# A nanobody against a bacterial Pleckstrin homology domain-containing protein

Our target is a bacterial Pleckstrin homology domain-containing protein from Flavobacteriales.

Here is the target sequence: MPTILKYIILKNKNTPILFPREPFSHFEIAKNLGGVKSAGFCIIHFTEGKLKIKCFGDSSTLKIKSNPKEDIEIIKNFIINKY

And here is the starting nanobody, numbered sequentially along its chain: QVQLVESGGGLVQAGGSLRLSCAASGRTFIRGVMGWFRQAPGKEREIVGAILLGLGIPYYADSVRGRVTISRDYAQNTVYLQMNSLKPEDTAVYYCAARRPNLDSNVREPSVYDYWGQGTQVTVSS

In silico complex, binder last:
Amino acid sequence: MPTILKYIILKNKNTPILFPREPFSHFEIAKNLGGVKSAGFCIIHFTEGKLKIKCFGDSSTLKIKSNPKEDIEIIKNFIINKY
Amino acid sequence: QVQLVESGGGLVQAGGSLRLSCAASGRTFIRGVMGWFRQAPGKEREIVGAILLGLGIPYYADSVRGRVTISRDYAQNTVYLQMNSLKPEDTAVYYCAARRPNLDSNVREPSVYDYWGQGTQVTVSS
């Protein structure tokens, strides 16, 4: 079952932070991390053996929208470099 | 420098369940992809499922979907394959395999995996 995660993208080095929807709000995770340039939700799953990422939505607690096209690429590069 | 050791194979009745384990040694196995493959006599090695280790995201082949679950134990550096509702057609040697992730790899392809275990036999009797 694909899981929906929350994410933020920090202005500093475009660093993504992915976290569970519960019990964390976007604000709670971001409050001491400096500026956030985008925030929202993502699904990361396999389709026919290949990894797929979807980004969508916004953060009501940060009043920031996602930027899906850019955010997907940032998260993909993070997965390559960190996992 | 990475070693994978499967365990948990054996003889089981049709309709039964079995849990396979893949213990990894080496520093890379909190990251990357772990795959489970099987090979029956006279057949090609085929994917059973895979897991993206860092995020715990699984993939399952259609032939086993709904009957298997892949899980991990991060404390023991071990990945499990839980198989339920076993059929004689599931009889095979089961292998775990590992590789670092990339964006273009298809986890179904054996050739993209860098490390392989020795295999464990699963035999399902009718």
């Amino acid at each position: 079952m694909p899981t929906i995660l929350k994410y933020i993208i920090l202005k500093n080095k475009n660093t993504p932070i992915l976290f569970p929807r519960e019990p964390f709000s976007h604000f709670e995770i971001a409050k001491n991390l400096g500026g956030v340039k985008s925030a929202g939700f993502c699904i990361i799953h396999f389709t026919e053996g290949k990894l797929k990422i979807k980004c969508f939505g916004d953060s009501s607690t940060l009043k920031i929208k996602s930027n899906p096209k850019e955010d997907i690429e940032i998260i993909k590069n993070f997965i390559i470099n960190k996992y | 420098q990475v070693q994978l050791v499967e365990s948990g194979g054996g003889l089981v009745q049709a309709g039964g369940s079995l849990r396979l384990s893949c213990a990894a040694s080496g520093r890379t196995f909190i990251r990357g992809v772990m795959g489970w493959f099987r090979q029956a006599p006279g057949k090609e090695r085929e994917i059973v499922g895979a897991i993206l280790l860092g995020l715990g995201i699984p993939y399952y082949a259609d032939s086993v979907r709904g009957r298997v679950t892949i899980s991990r134990d991060y404390a023991q550096n071990t990945v499990y394959l839980q198989m339920n509702s076993l059929k004689p057609e599931d009889t095979a040697v089961y292998y775990c395999a590992a590789r670092r992730p990339n964006l273009d790899s298809n986890v179904r392809e054996p050739s993209v995996y860098d490390y392989w275990g020795q295999g464990t036999q699963v035999t399902v009797s009718s």

All the structures and binding effects we discuss are computed rather than measured, so they may be mistaken.

## CDR1 and the CDR2 contact with the target's strand

Our first mutant is R31K/I57V, and binding-wise it is predicted to be essentially unchanged. In the binder's CDR1, lysine rests against the target's Tyr83 just as arginine does. In CDR2, valine keeps isoleucine's contacts with the target's strand residues Ile44 and Phe46, and adds His45. Both substitutions conserve the chemistry of the side chain, and we stay with the starting design.

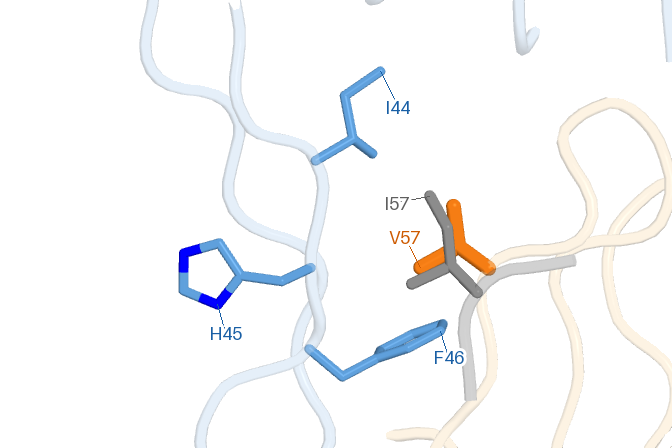
Here is I57V, with the old side chain in gray, the new one in orange, and the target's Ile44, His45 and Phe46 in blue. Throughout, dashed lines are the polar contacts of just the one model drawn; a bond that most other predictions lack is treated as absent in the text.

I57V alone, compared with the starting design, is predicted to preserve affinity. Again valine meets the target's His45 as well as Ile44 and Phe46. Apparently either branched side chain covers this hydrophobic spot well enough, and an extra neighbor need not mean a gain. We keep Ile57.

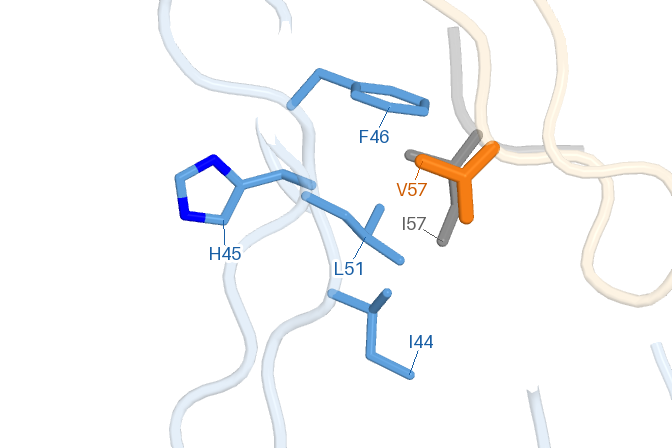
This view shows I57V beside the target's Ile44, His45, Phe46 and Leu51.

## Around the target's Glu48–Gly49 loop

Now we move to CDR3 and R108W. As far as predicted binding goes, this substitution is detrimental. The binder's Arg108 lies against the target's Glu48 and Gly49 and hydrogen-bonds to the Glu48 backbone. Tryptophan touches both residues but loses that bond. The binder's Asn106 also loses its bond to the same backbone, and its Tyr59 lets go of Gly49. It seems that bulk cannot replace the polar contacts on this loop, so Arg108 stays.

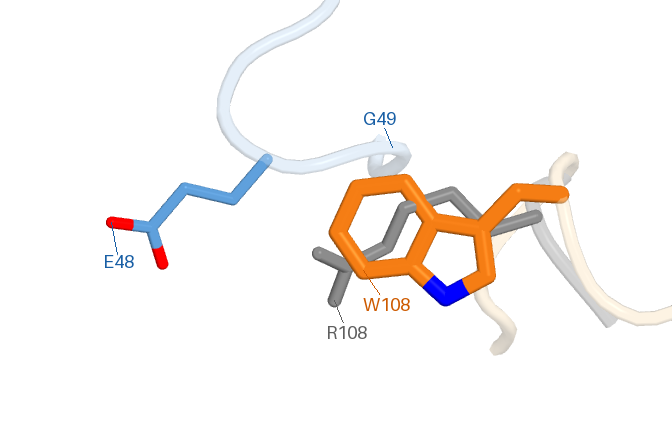
We see R108W next to the target's Glu48 and Gly49.

Next comes G32D/Y59A, whose modelled binding is severely impaired. Beforehand, Gly32 in CDR1 only grazes the target's Tyr83, while Tyr59 in CDR2 lies across the target's Phe46, Glu48 and Gly49. The mutant cannot be placed reliably on the target, so we have no new contacts to read. Losing the aromatic ring is a plausible cause, but the added charge may also matter. We take neither substitution.

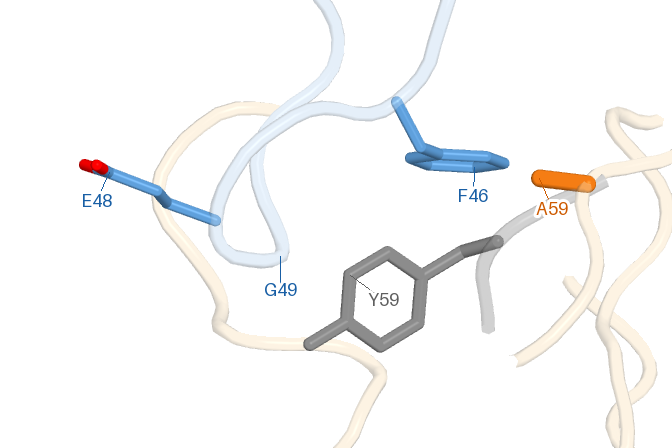
Here Y59A appears with the target's Phe46, Glu48 and Gly49.

What about a larger ring there? Y59W, compared with the best design so far, is predicted to reduce affinity. Tryptophan still reaches the target's Phe46 and Gly49, but no longer Glu48. This suggests that being aromatic is not enough, and that tyrosine's shape or hydroxyl suits the place where strand turns into loop. Tyr59 stays.

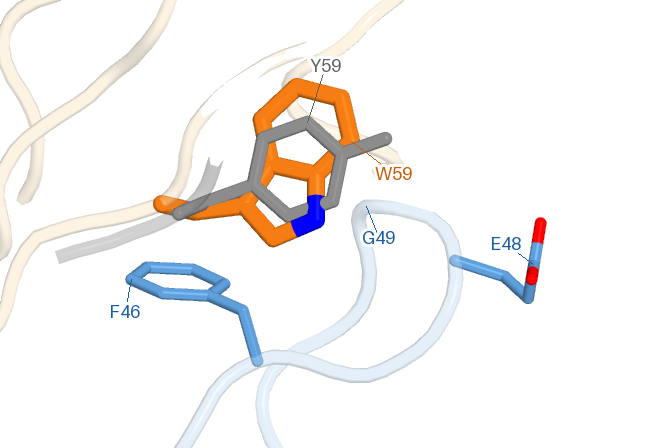
This is Y59W alongside the target's Phe46, Glu48 and Gly49.

## The surface spanning the target's strands and helix

Back in CDR3, we have L103F. As far as binding the target goes, it is predicted to be beneficial. Leucine touches only the target's helix, at Lys76 and Ile80. Phenylalanine keeps those, adds Ile79, and reaches across to Leu51, Lys52 and Ile53 on the strand side. The binder's Pro101 also picks up Ile79. The larger nonpolar ring probably fills space between helix and strand that leucine leaves open. This mutant becomes the best design so far.

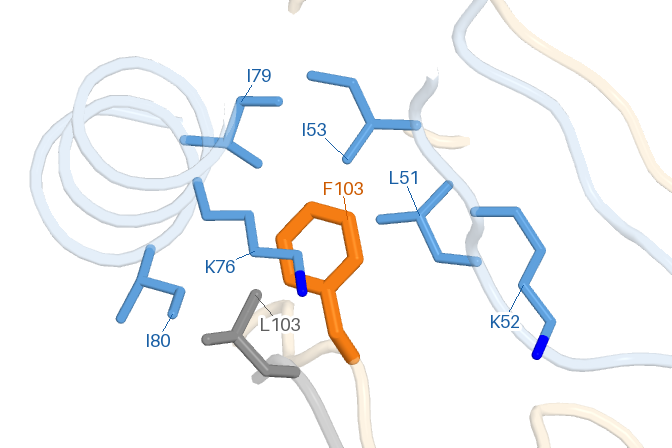
We see L103F among the target's Leu51, Lys52, Ile53, Lys76, Ile79 and Ile80.

With Phe103 in place, we return to I57V. Binding-wise, the mutant is computed to be about the same. Valine again adds the target's His45 to the contacts with Ile44 and Phe46, so the new CDR3 ring does not seem to alter what this position needs. Ile57 remains.

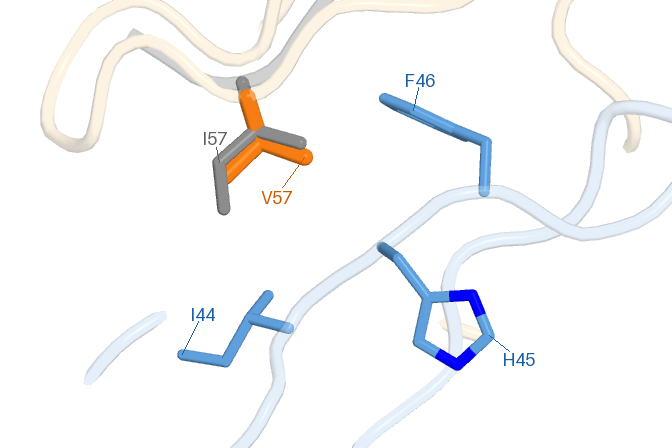
Here I57V sits by the target's Ile44, His45 and Phe46.

L52F/L55F puts two rings into CDR2 and is predicted to preserve affinity. Phe52 keeps leucine's contacts with the target's Phe46 and Leu51 and adds Ile44 and Ile79. Phe55 keeps the target's Ile44 but trades Tyr83 for Leu5 and Leu18, and the binder's Ile57 gains His45. The wider contact brings no clear benefit, for reasons we cannot see here, and both leucines stay.

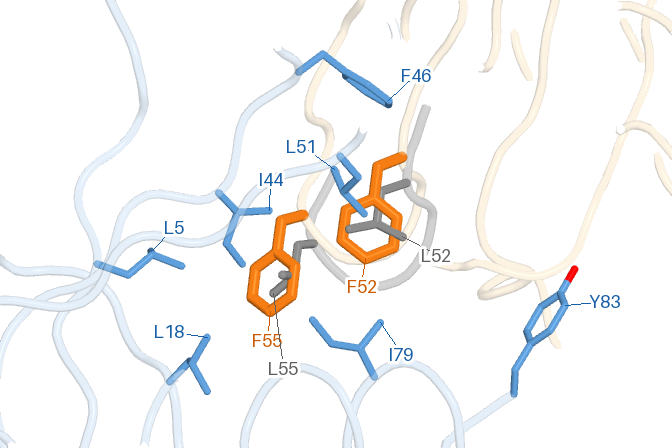
This view shows L52F/L55F with the target's Leu5, Leu18, Ile44, Phe46, Leu51, Ile79 and Tyr83.

## The target's loops and the binder's aromatic residues

R31K/L53V/N106D touches all three CDRs, and for predicted binding it is beneficial. Lys31 stays on the target's Tyr83, and binder position 53 makes no lasting contact with either side chain. Asp106 keeps the target's Gly49 but gives up asparagine's contact with Lys50 and its hydrogen bond to the Glu48 backbone. The contacts do not explain the gain. A negative charge near Lys50 might help, but no mutant isolates it. We carry all three substitutions forward.

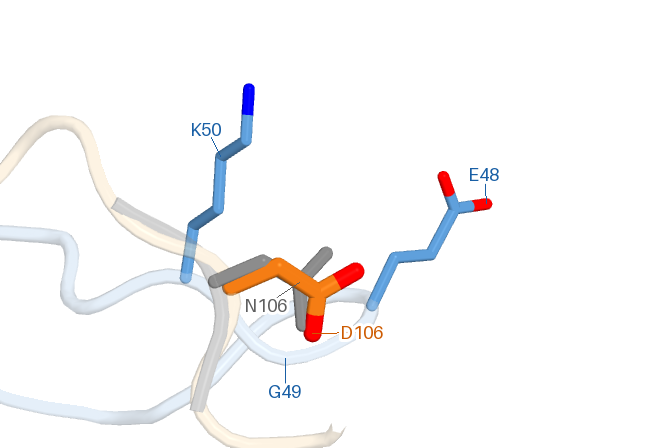
Here is N106D near the target's Glu48, Gly49 and Lys50.

Binding-wise, the I57V/F103Y mutant is predicted to be impaired. Val57 adds its usual contact with the target's His45. Tyr103 holds the target's Leu51, Ile53, Lys76 and Ile80 but loses Lys52 and Ile79. Since I57V is neutral in the earlier designs, suspicion falls on tyrosine, whose hydroxyl may sit poorly in a largely nonpolar site, though we never test it alone. Neither substitution is kept.

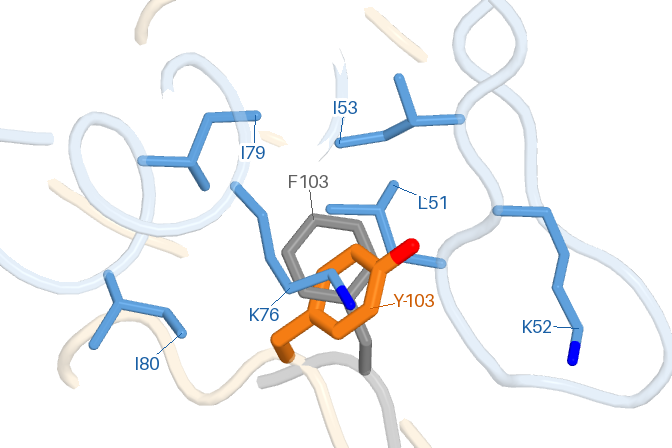
We see F103Y with the target's Leu51, Lys52, Ile53, Lys76, Ile79 and Ile80.

Y59K, compared with the best design so far, is predicted to reduce affinity sharply. In that design, the binder's Tyr59 leans on the target's Phe46; with lysine, no dependable bound arrangement emerges. A flexible, charged chain is presumably a poor replacement for a flat ring against phenylalanine. We keep the tyrosine.

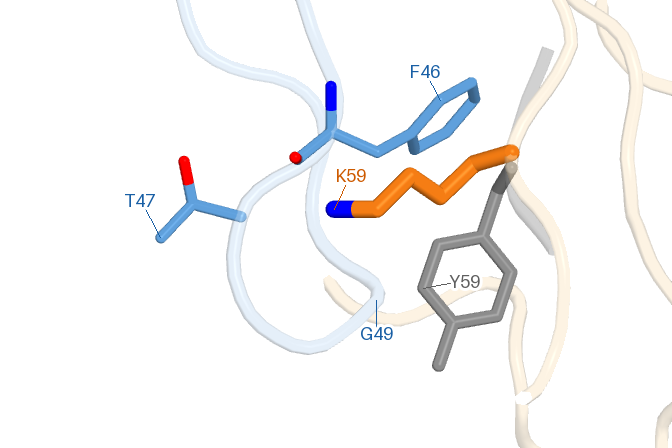
The Y59K mutant is laid onto the earlier design's pose, beside the target's Phe46, Thr47 and Gly49.

## Around the target's Ile79 and Tyr83

Now consider G54K/P101V. As far as binding goes, we expect this pair to be beneficial. In CDR2, Gly54 hardly reaches the target's Tyr83, whereas lysine settles against it, perhaps using the hydrocarbon part of its chain. In CDR3, valine keeps proline's contacts with the target's Ile79 and Tyr83. Meanwhile, the binder's Leu55 loses Ile79 and its Phe103 loses Lys52. Better coverage of Tyr83 could explain the gain, but so could freeing the loop from proline. Both substitutions join the best design so far.

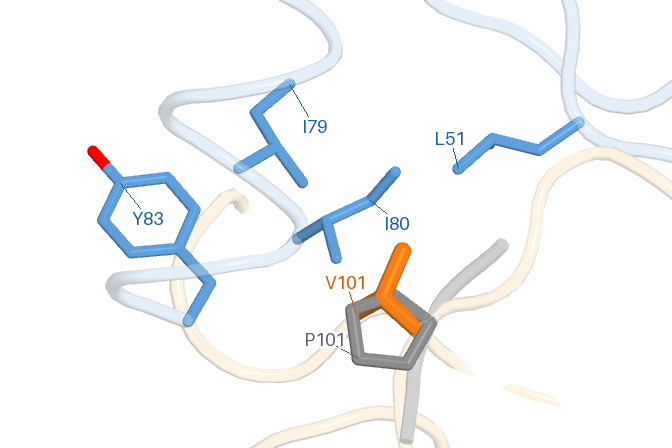
This is P101V with the target's Leu51, Ile79, Ile80 and Tyr83.

For K31L/L55I/R108N, modelled binding is impaired. Leu31 has no stable partner, Ile55 moves from the target's Tyr83 to Ile79, and the binder's Lys54 leaves Tyr83 to hydrogen-bond with the backbone of the target's Phe78. The shorter Asn108 loses the bond to the target's Glu48 backbone, and the binder's Asp106 loses Gly49. Although the binder's Leu52 gains Phe46 and Ile79, loosening both Tyr83 and the loop probably costs more. We set this mutant aside.

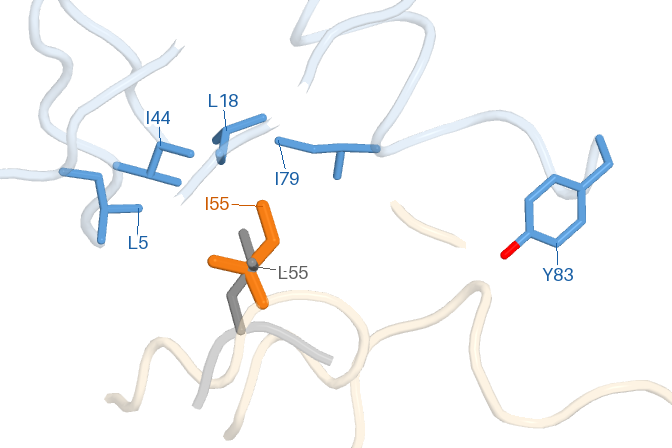
Here L55I appears with the target's Leu5, Leu18, Ile44, Ile79 and Tyr83.

## CDR2 and CDR3 along the target's strands

I57V, now made on the design carrying Lys54 and Val101, is predicted to preserve affinity. Valine retains the target's Ile44 and Phe46 and adds His45, as before. The two side chains look interchangeable here, and we continue with isoleucine.

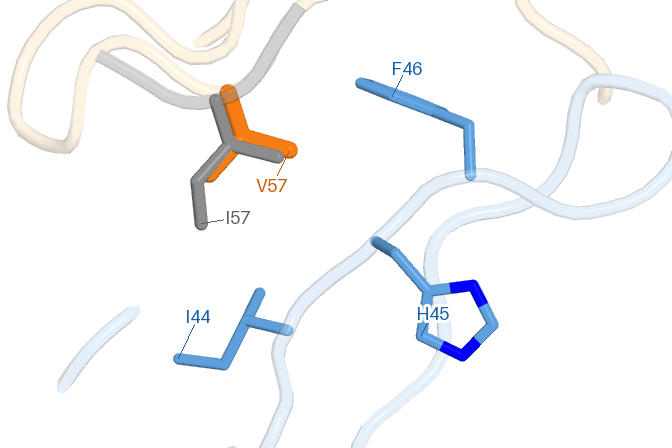
We see I57V against the target's Ile44, His45 and Phe46.

As far as predicted binding goes, L55P/Y59F/S105G is strongly detrimental. Pro55 gives up the target's Tyr83 and only brushes Ile79. Phe59 keeps tyrosine's contacts with the target's Phe46 and Gly49, and Gly105, like serine, stays at the margin. The binder's Leu52 gains Phe46, but its Val101 loses Ile79 and its Phe103 loses Leu51 and Ile53. Proline and glycine may reshape the loops, though we cannot rule out a role for the missing hydroxyl. None of these goes forward.

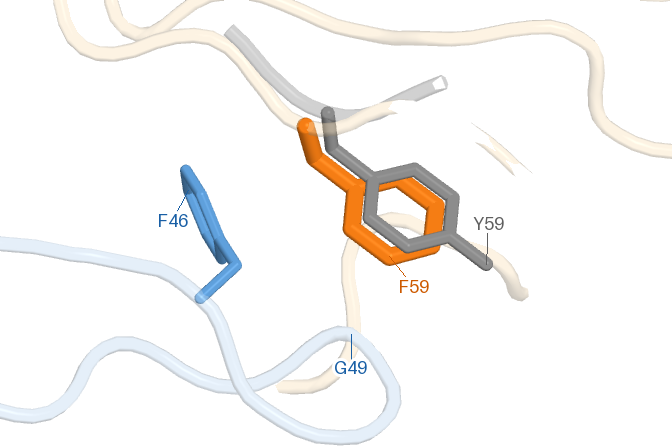
This view shows Y59F with the target's Phe46 and Gly49.

Binding-wise, F103I/S105W/V107K is computed to be greatly impaired. Where Phe103 spans strand and helix, isoleucine merely skims the target's Ile80. Trp105 stays peripheral despite its size. Lys107 keeps valine's contact with the target's Phe46 and its backbone hydrogen bond to Gly49, but no longer nestles against that glycine. Other contacts reshuffle, with the binder's Leu52 trading Leu51 for Phe46 and its Val101 losing Ile79. Losing the ring at 103 is a likely contributor, and we discard the set.

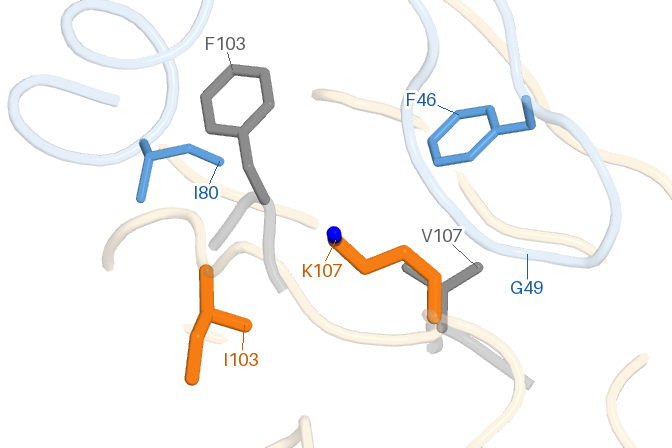
Here is F103I/V107K, with the old binder laid onto the new pose, near the target's Phe46, Gly49 and Ile80.

D104E/S105V, compared with the best design so far, is expected to leave affinity about where it is. Before and after, binder position 104 only grazes the target's Lys50, and position 105 only grazes Gly49 and Lys50. These side chains seem to contribute little directly, and we keep Asp104 and Ser105.

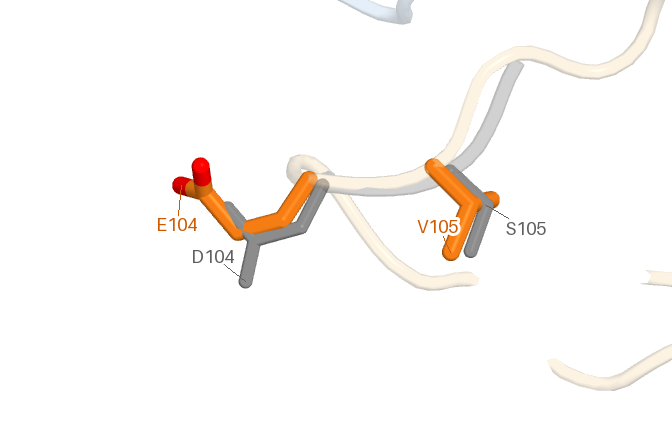
We see D104E/S105V, with no target residue close enough to be drawn.

For predicted binding, F103G/D104E/D106E is highly detrimental. The whole binder shifts. Gly103 replaces the ring's contacts with backbone hydrogen bonding to the target's Lys76 and Asn81, Glu104 drifts toward the target's Ile80, and Glu106 trades Gly49 for a salt bridge with Lys50. The binder's Lys31, Lys54 and Leu55 all leave Tyr83, with Lys54 turning to the target's Phe78. The new polar contacts apparently cannot repay the lost nonpolar ones, so we keep none of these substitutions.

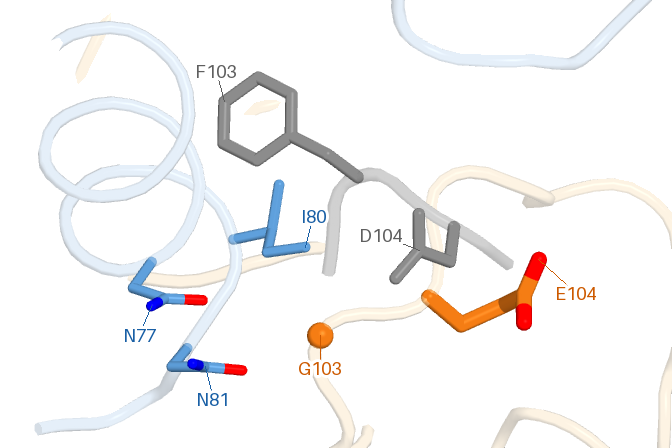
This is F103G/D104E, with the old binder laid onto the new pose, beside the target's Asn77, Ile80 and Asn81.

In CDR2 we try Y59R, and its modelled binding is severely impaired. Tyrosine lies against the target's Phe46 and Gly49, whereas the arginine mutant has no trustworthy placement. As with lysine, a long, positively charged chain seems unable to stand in for the ring. Tyr59 stays.

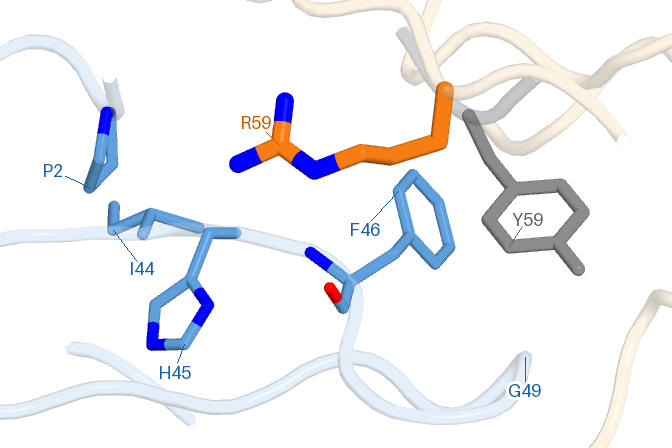
The Y59R mutant is laid onto the earlier design's pose, near the target's Pro2, Ile44, His45, Phe46 and Gly49.

## The interface as a whole

The best design overall carries R31K/L53V/G54K/P101V/L103F/N106D. It is predicted to bind far better than the starting nanobody, and its interface is modelled with confidence.

Here is its sequence: QVQLVESGGGLVQAGGSLRLSCAASGRTFIKGVMGWFRQAPGKEREIVGAILVKLGIPYYADSVRGRVTISRDYAQNTVYLQMNSLKPEDTAVYYCAARRVNFDSDVREPSVYDYWGQGTQVTVSS

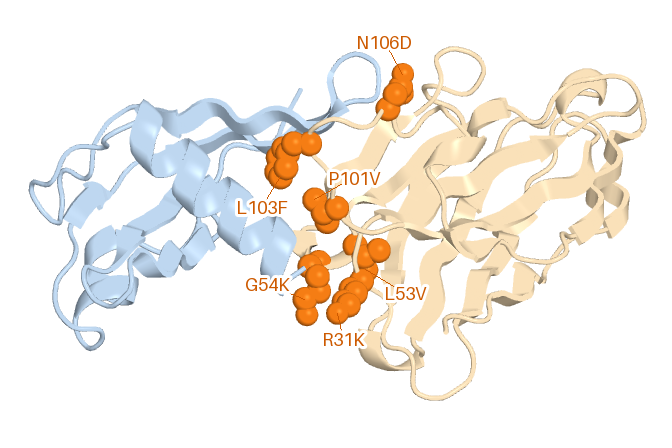
In the whole final complex, the target is pale blue, the binder is pale orange, and side chains that differ from the start are orange spheres.

So what does this target want? The predictions favor phenylalanine at binder position 103, bridging the target's Leu51 and Ile53 to its helix at Lys76, Ile79 and Ile80. They favor tyrosine at 59, against the target's Phe46, with isoleucine or valine at 57 and leucine at 52 on the neighboring strand surface. At the target's Glu48–Gly49 loop, they favor the binder's Arg108 and Val107, both hydrogen-bonded to the target's backbone. Around the target's Tyr83, the favored design gathers Lys31, Lys54, Leu55 and Val101, although the gains involving Lys31, Lys54 and Val101, like those involving Val53 and Asp106, come only in combinations.

Positions 104 and 105 appear to leave some freedom. The predictions argue against tryptophan or a positive charge at 59, and against combinations that shrink that residue, make 103 smaller or more polar, or pull the binder off Tyr83. They also disfavor giving up the hydrogen bond from Arg108, whether for a bulkier side chain or a shorter one.